Fitting a helical minibinder to a MarR-type protein

How do you hold on to a surface that mixes arginines and aspartates with nonpolar side chains and exposed loop backbone? Every polar group that a binder covers gives up water and needs a partner in return. That is the problem posed by this site on an HTH marR-type domain-containing protein from Pseudomonadota.

Target sequence: MTEGPDILAMPGHLIRRLQQQATALFGEAMAETDMRLTPVQFAALSALAHAPGMDQATLAATISYDRATIGGVVDRLVARGVIARAVSQTDRRARVLSLTPEGQALLARARPLVETVQEQILAPLPEAERATFMAQLRRVAGAE

The 93-residue starting minibinder: SLRLKIQIKEQGKRITRVNVTLFALDQQKHTIGMALERNKEKRARSGLPDVPTGADKVLQAQLAKVDAKIAVQDKVSAAEEARAKQLEAALAS

Predicted starting complex, target first:
């Protein structure tokens, strides 16, 4: 009986390697600054800039994290003063999230740095191949 | 001063290490939470009661350990951020 496929060529292994590389590049870029964001924190700020006033469950779904994990992330960002919680104007029982002025400023500073990190992730690909790779990656991730 | 600039740079490296640790712990928590939710969904689809199994209890114990590590790192993060603010204020004065 022959052995199974080489784990190093499996998509799951390669995806895990890419996630590790992307996280390392993000952290290295942040170490050069005073912004002190993690990837999930940046995603949360970005989502709230795009759609202010969403609740925590909607934020979790938007950035593909479970509610309990996002709860801790939001608590840290509220404590840091970059996100505010408020009572919904249309449902007094709902709590909605928005960026503070400090959060808006932080996101604006972070965005060009994060965009450079995205280019670094794709740097091994020739420029001409990147759009095709991203289209296939979105397809595989169910993000079309 | 040069001394303060060096301290600020070293403080930034400490904060970055804490942030990397917190992000990894958040990823572990998310993975455990998804596994628990999938087990709940499987029970619901099979008409079984919503009662934790032995596998759920193992996952819940792992989650408690991850949450304890997160709580420790949250305290470290708060202390490191406060120190960074103190150093930055000292440089500006």
């Amino acid at each position: 009986m022959t052995e199974g496929p080489d784990i190093l060529a499996m998509p799951g292994h390669l995806i895990r390697r890419l996630q590790q590389q992307a996280t390392a590049l993000f952290g290295e870029a942040m170490a050069e600054t005073d912004m002190r964001l993690t990837p999930v924190q940046f995603a949360a700020l970005s989502a709230l800039a795009h759609a202010p006033g969403m609740d925590q469950a909607t934020l979790a779904a938007t950035i593909s994290y479970d509610r309990a994990t996002i709860g801790g992330v939001v608590d840290r960002l509220v404590a840091r003063g970059v996100i505010a919680r408020a009572v919904s104007q249309t449902d007094r029982r709902a709590r909605v999230l928005s960026l503070t002025p400090e959060g808006q400023a932080l996101l604006a500073r972070a965005r060009p740095l994060v965009e450079t990190v995205q280019e670094q992730i794709l740097a091994p690909l020739p420029e001409a191949e990147r759009a095709t790779f991203m289209a296939q990656l979105r397809r595989v991730a169910g993000a079309e | 001063s040069l001394r303060l600039k060096i301290q600020i740079k070293e403080q930034g490296k400490r904060i970055t290490r804490v942030n990397v640790t917190l992000f990894a712990l958040d990823q572990q928590k998310h993975t455990i939470g998804m596994a628990l939710e999938r087990n709940k969904e499987k029970r619901a689809r099979s008409g079984l009661p919503d009662v934790p199994t032995g596998a759920d209890k193992v996952l819940q114990a792992q989650l408690a350990k991850v949450d304890a590590k997160i709580a420790v790192q949250d305290k470290v993060s708060a202390a490191e951020e406060a120190r960074a603010k103190q150093l930055e204020a000292a440089l500006a004065s």

All structures and binding effects here are computed, not measured. Each mutant is built on and compared with the current lead, initially the starting design.

H30Y replaces binder His30, which lies against target Tyr65, Asp66 and Thr69 and hydrogen-bonds to the latter two. The predicted grip loosens greatly, and no reliable pose emerges. Tyrosine is probably too long to reproduce histidine's bonds to this loop.

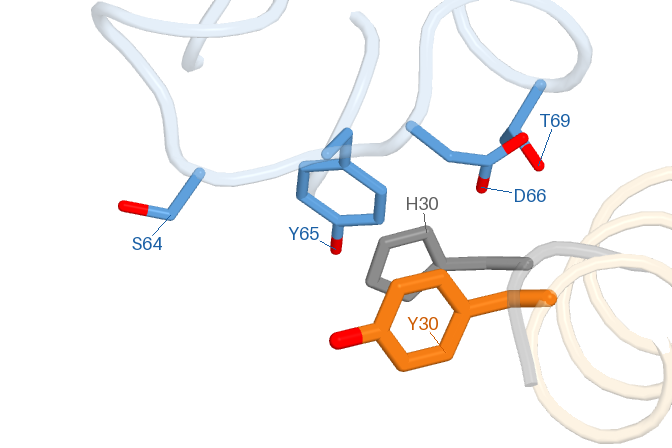
H30Y, with the old side chain in gray, the new in orange, and target Ser64, Tyr65, Asp66 and Thr69 in blue. These views use one predicted model apiece and draw its polar contacts as dashes; the discussion ignores those that don't recur across predictions.

D26Q alters binder Asp26, which touches target Thr69 and forms a salt bridge with Arg76. The swap is expected to leave a weaker binder. Its placement is uncertain, but a neutral amide cannot supply the charge that pairs with arginine.

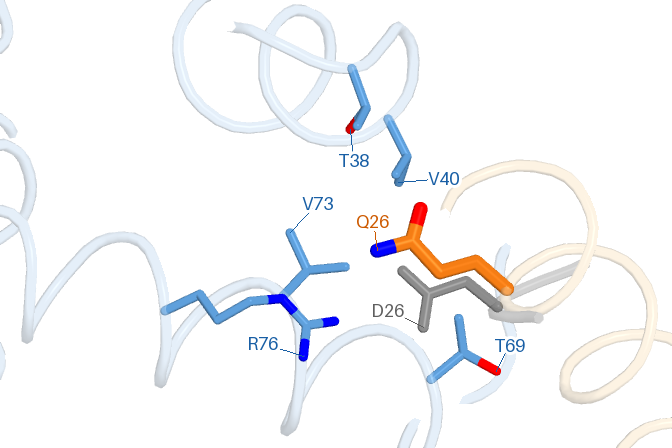
D26Q beside target Thr69, Val73 and Arg76.

D74K reverses the charge of binder Asp74, the other salt-bridge partner of target Arg76. Modelled binding is far weaker than the current lead's. No dependable pose results, plausibly because attraction has become repulsion.

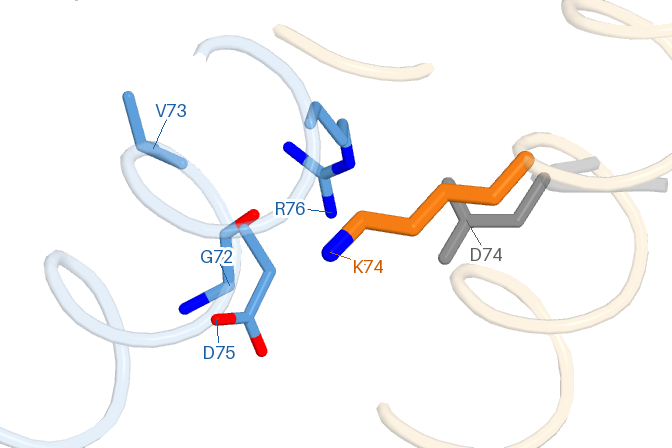
D74K laid onto the earlier design's pose, near target Asp75 and Arg76.

I70M changes Ile70 on the binder's second helix, which only grazes target Arg76. The computed grip loosens. The complex is poorly defined, and so faint a contact does not explain the loss.

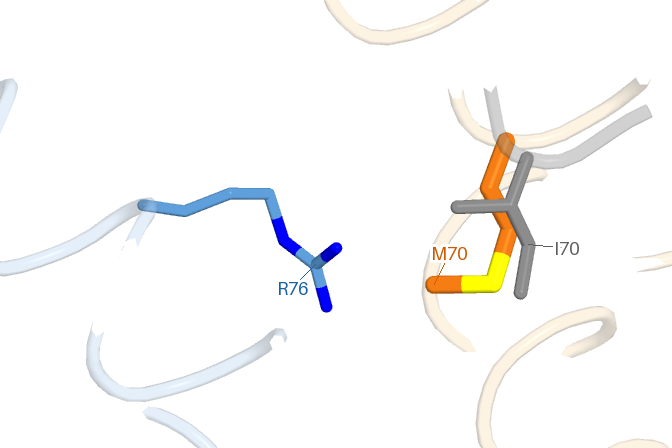
I70M beside target Arg76.

D26N/D74N turns both binder aspartates that pair with target Arg76 into amides. This is predicted to make a much weaker binder, with no settled pose. Asparagine nearly matches aspartate in shape, which points to lost charge, though the two changes cannot be separated.

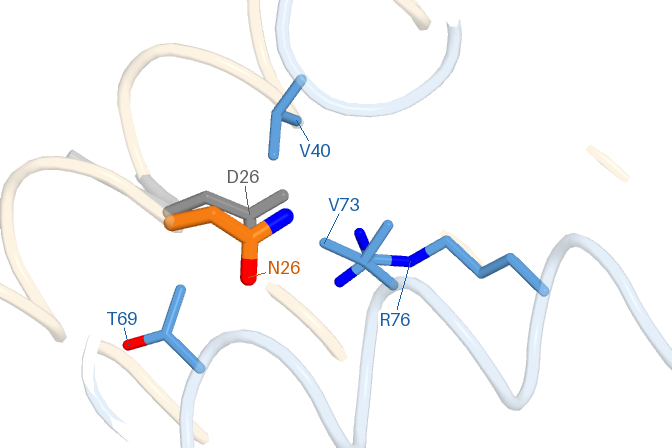
D26N laid onto the earlier design's pose, near target Thr69 and Arg76.

N19Y/A84Q changes binder Asn19, which hydrogen-bonds to the target's Arg36 backbone and touches Thr38, and binder Ala84, which brushes Arg36. Predicted binding is on par with the current lead, which stays. Tyr19 keeps the backbone bond and leans on Arg36, while Gln84 remains marginal. Preserving that bond may be enough.

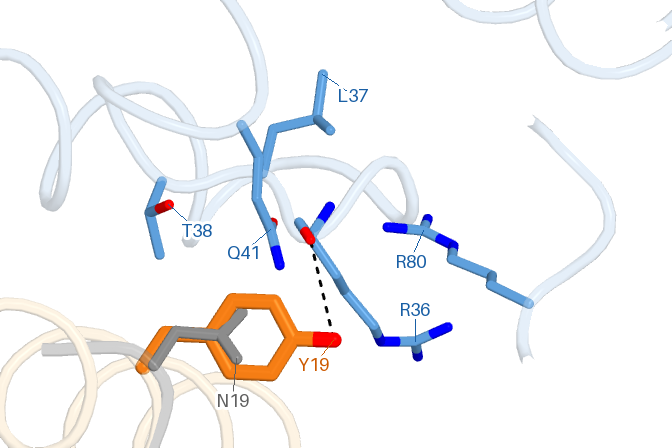
N19Y near target Arg36, Leu37 and Thr38.

G12N/S77L alters binder Gly12 and Ser77, neither in steady contact with the target. The modelled grip tightens, and this mutant becomes the current lead. Asn12 meets target Asp34 and hydrogen-bonds to Arg36, while Leu77 just reaches Arg76. Either change could be responsible, and both new residues also suit a helix better than the old ones.

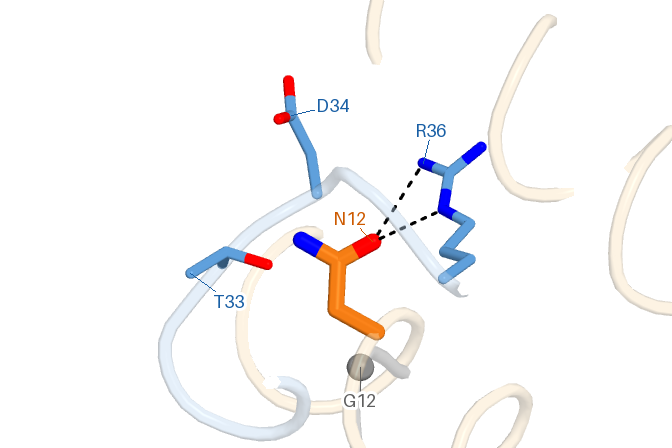
G12N near target Thr33, Asp34 and Arg36.

T16F enlarges binder Thr16, which rests on target Gly27 and Ala31. The swap is predicted to give a much stronger binder and is carried forward. Phe16 keeps both contacts and adds target Met30 and Arg36. The small glycine and alanine likely leave a shallow hollow on the target helix that the ring can fill.

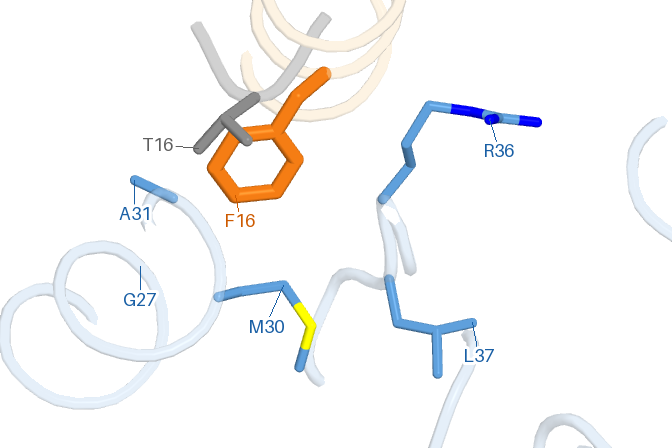
T16F against target Gly27, Met30, Ala31 and Arg36.

F16Q exchanges that ring, with its contacts to target Gly27, Met30, Ala31 and Arg36, for an amide. Computed binding is weaker than the current lead's. Gln16 still touches Met30 and Ala31 and bonds to the target's Leu37 backbone, but this apparently does not repay the lost nonpolar packing.

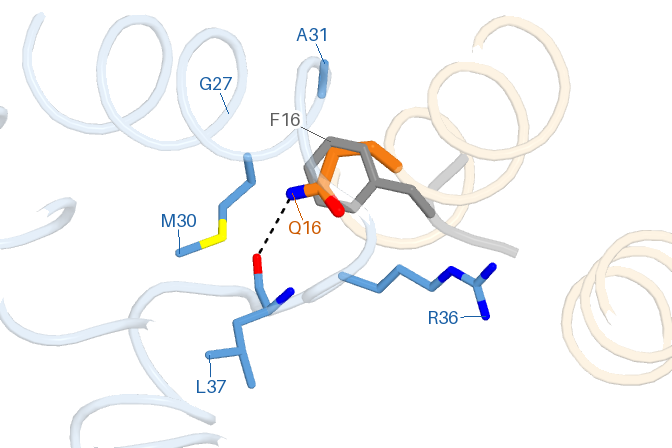
F16Q near target Met30, Ala31 and Leu37.

N19D puts a charge on binder Asn19, the partner of the target's Arg36 backbone. The predicted grip slackens sharply. Asp19 loses the bond and touches target Thr38, and the binder shifts, pulling its Phe16 off target Met30 and Ala31. Unlike asparagine and tyrosine, aspartate has no side-chain hydrogen to donate, which is probably what this backbone needs.

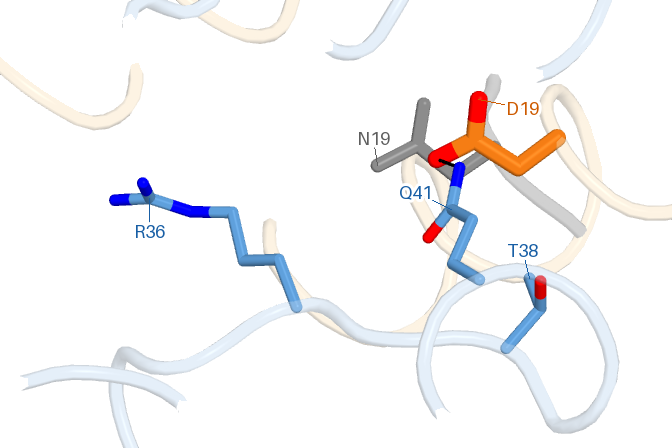
N19D near target Arg36, Thr38 and Gln41.

H30K/K85F replaces binder His30, now hydrogen-bonded to target Ser64, Asp66 and Thr69, and binder Lys85, which has no lasting target contact. The pair is expected to leave a far weaker binder, and its position is unresolved. Given H30Y, the lost histidine is the likelier cause, although K85F may contribute.

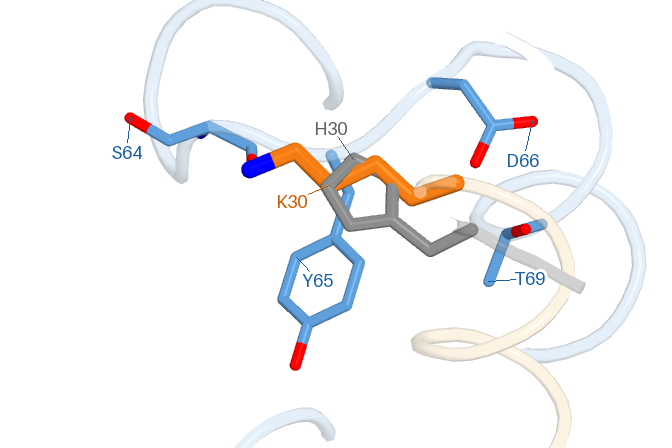
H30K laid onto the earlier design's pose, near target Ser64, Tyr65, Asp66 and Thr69.

F23E changes binder Phe23, which sits on target Thr38, Pro39 and Val40. Modelled binding falls far below the current lead's. Glu23 hydrogen-bonds to Thr38 and touches target Val73, but the pose moves and binder Phe16 loses most of its contacts. A carboxylate seems a poor cover for this largely nonpolar patch.

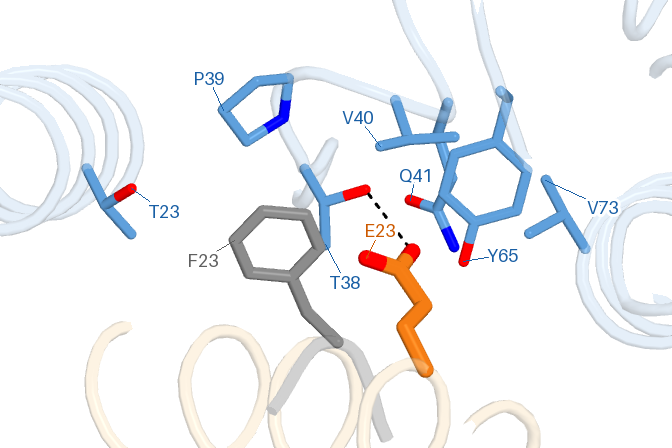
F23E near target Thr38, Pro39, Val40 and Val73.

A84L extends binder Ala84, which has no steady target contact in the current lead. The computed grip tightens, and the change is kept. Leu84 only skims target Arg36, while binder Glu81 loses its salt bridge to that arginine and binder His30 lets go of target Thr69. These contacts do not account for the gain.

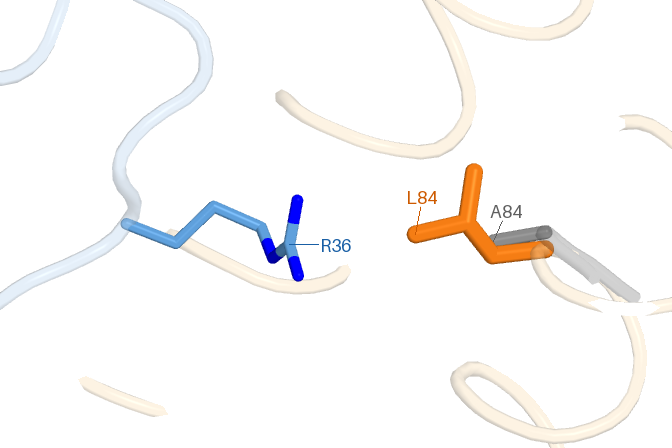
A84L beside target Arg36.

D26W puts an indole in place of binder Asp26, next to target Thr69 and Arg76. The result is predicted to be a much weaker binder. No clear pose is found, and added bulk may compound the loss of the salt bridge.

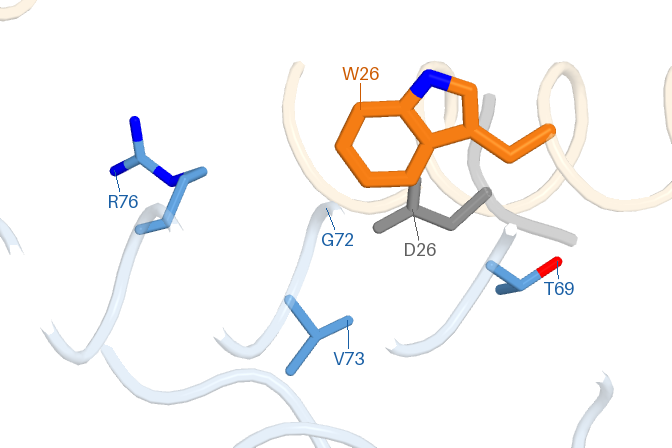
D26W near target Thr69, Gly72, Val73 and Arg76.

F23E is now made on the lead carrying Leu84, where binder Phe23 covers target Thr23, Thr38, Pro39 and Val40. Predicted binding is again far weaker. Glu23 bonds to Thr38 and touches Val40, but binder Gln27 parts from target Tyr65, and binder Lys29 from target Ala68. The ring may help seat the next turns of its helix.

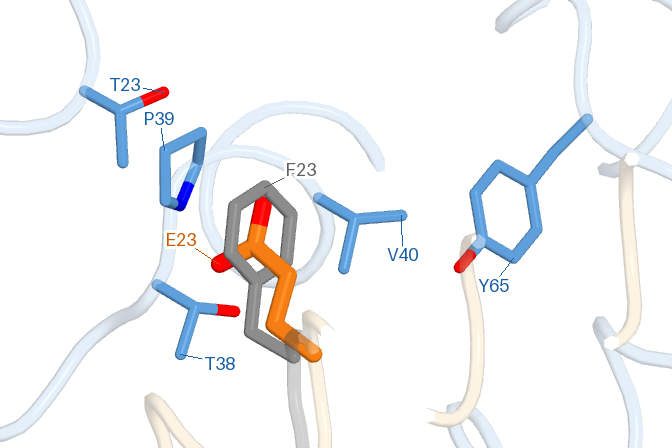
F23E near target Thr23, Thr38, Pro39 and Val40.

F23D places a shorter acid where binder Phe23 meets the same patch. The modelled grip loosens greatly. Asp23 reaches only target Thr38, and binder Gln27 and Lys29 lose the same contacts, again suggesting a need for nonpolar bulk.

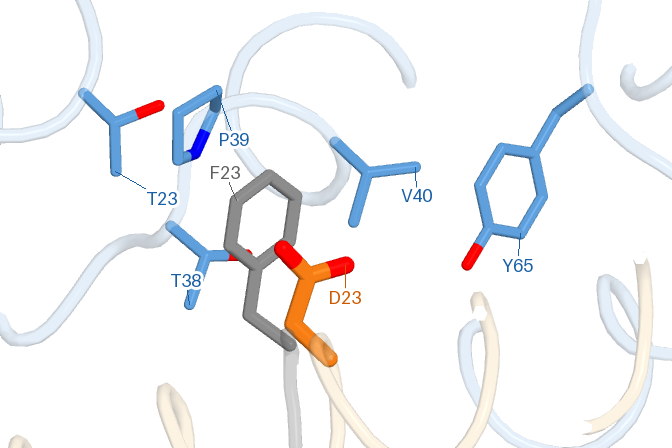
F23D near target Thr38, Pro39, Val40 and Tyr65.

D26H gives the binder an imidazole where Asp26 touches target Thr69 and pairs with Arg76. The swap is expected to leave a far weaker binder, with no trustworthy pose. Every replacement tried here removes the negative charge, the likely common fault.

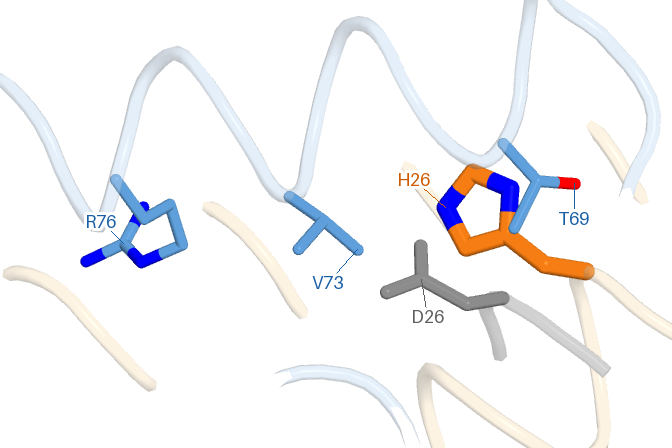
D26H near target Thr69, Val73 and Arg76.

F23E/Q27N changes binder Phe23, on the patch around target Pro39, and shortens binder Gln27, which hydrogen-bonds to target Tyr65. Computed binding is much weaker than the current lead's. Glu23 bonds to target Thr38 and touches Val40, Asn27 scarcely reaches Tyr65, and binder His30 loses target Ser64 and Tyr65. F23E is very costly alone, so the share due to Q27N is unclear.

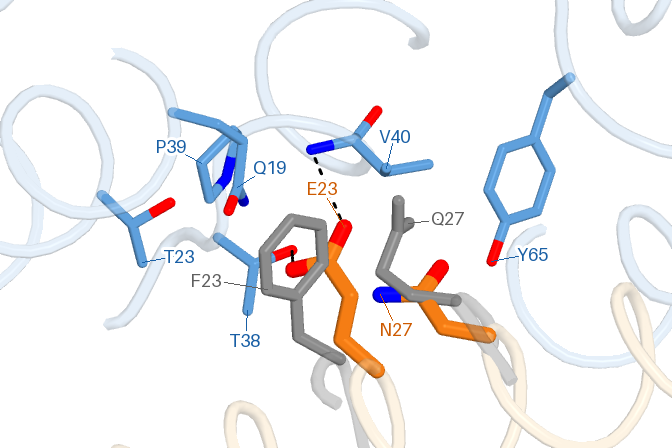
F23E/Q27N near target Thr38, Pro39, Val40 and Tyr65.

N12S trims binder Asn12, which touches target Asp34 and Arg36 and hydrogen-bonds to the arginine. The predicted grip is about unchanged, and the current lead stays. Ser12 gives up the packing but keeps the hydrogen bond, suggesting that the packing matters little.

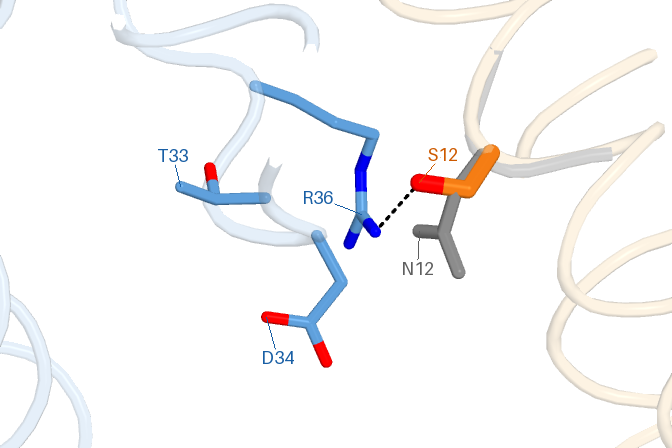
N12S near target Thr33, Asp34 and Arg36.

The best design overall is G12N/T16F/S77L/A84L, with a confidently modelled interface and far stronger predicted binding than the start.

Its sequence: SLRLKIQIKEQNKRIFRVNVTLFALDQQKHTIGMALERNKEKRARSGLPDVPTGADKVLQAQLAKVDAKIAVQDKVLAAEEARLKQLEAALAS

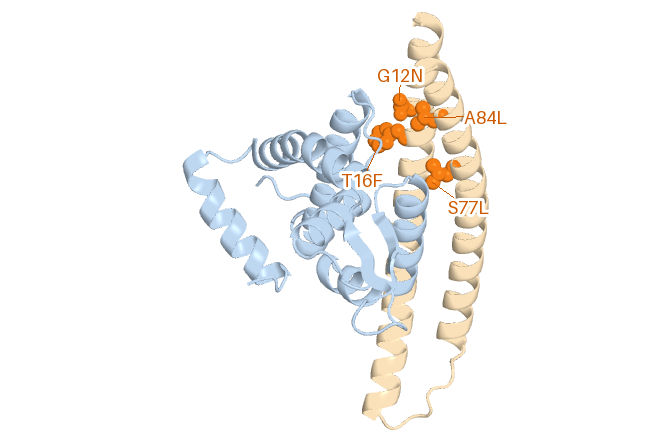
The final complex, with the target in pale blue, the binder in pale orange and side chains that differ from the start as orange spheres.

The predictions favor a binder whose first helix carries most of the interface, with large nonpolar side chains at two places: Phe16 over target Gly27, Met30 and Ala31, and Phe23 over target Thr38, Pro39 and Val40. They also favor negative charge at binder Asp26 and Asp74 around target Arg76, histidine at position 30 for the target's Ser64 to Asp66 loop, and a hydrogen-bond donor at 19 for the target's Arg36 backbone. At the binder's edges, asparagine or serine serves at 12, isoleucine is preferred to methionine at 70, and leucine to alanine at 84, while Leu77 is untested alone. What they warn against is putting polar side chains at 16 or 23, placing an acid at 19, trading His30 for a longer residue, and neutralizing or reversing the charges that face target Arg76.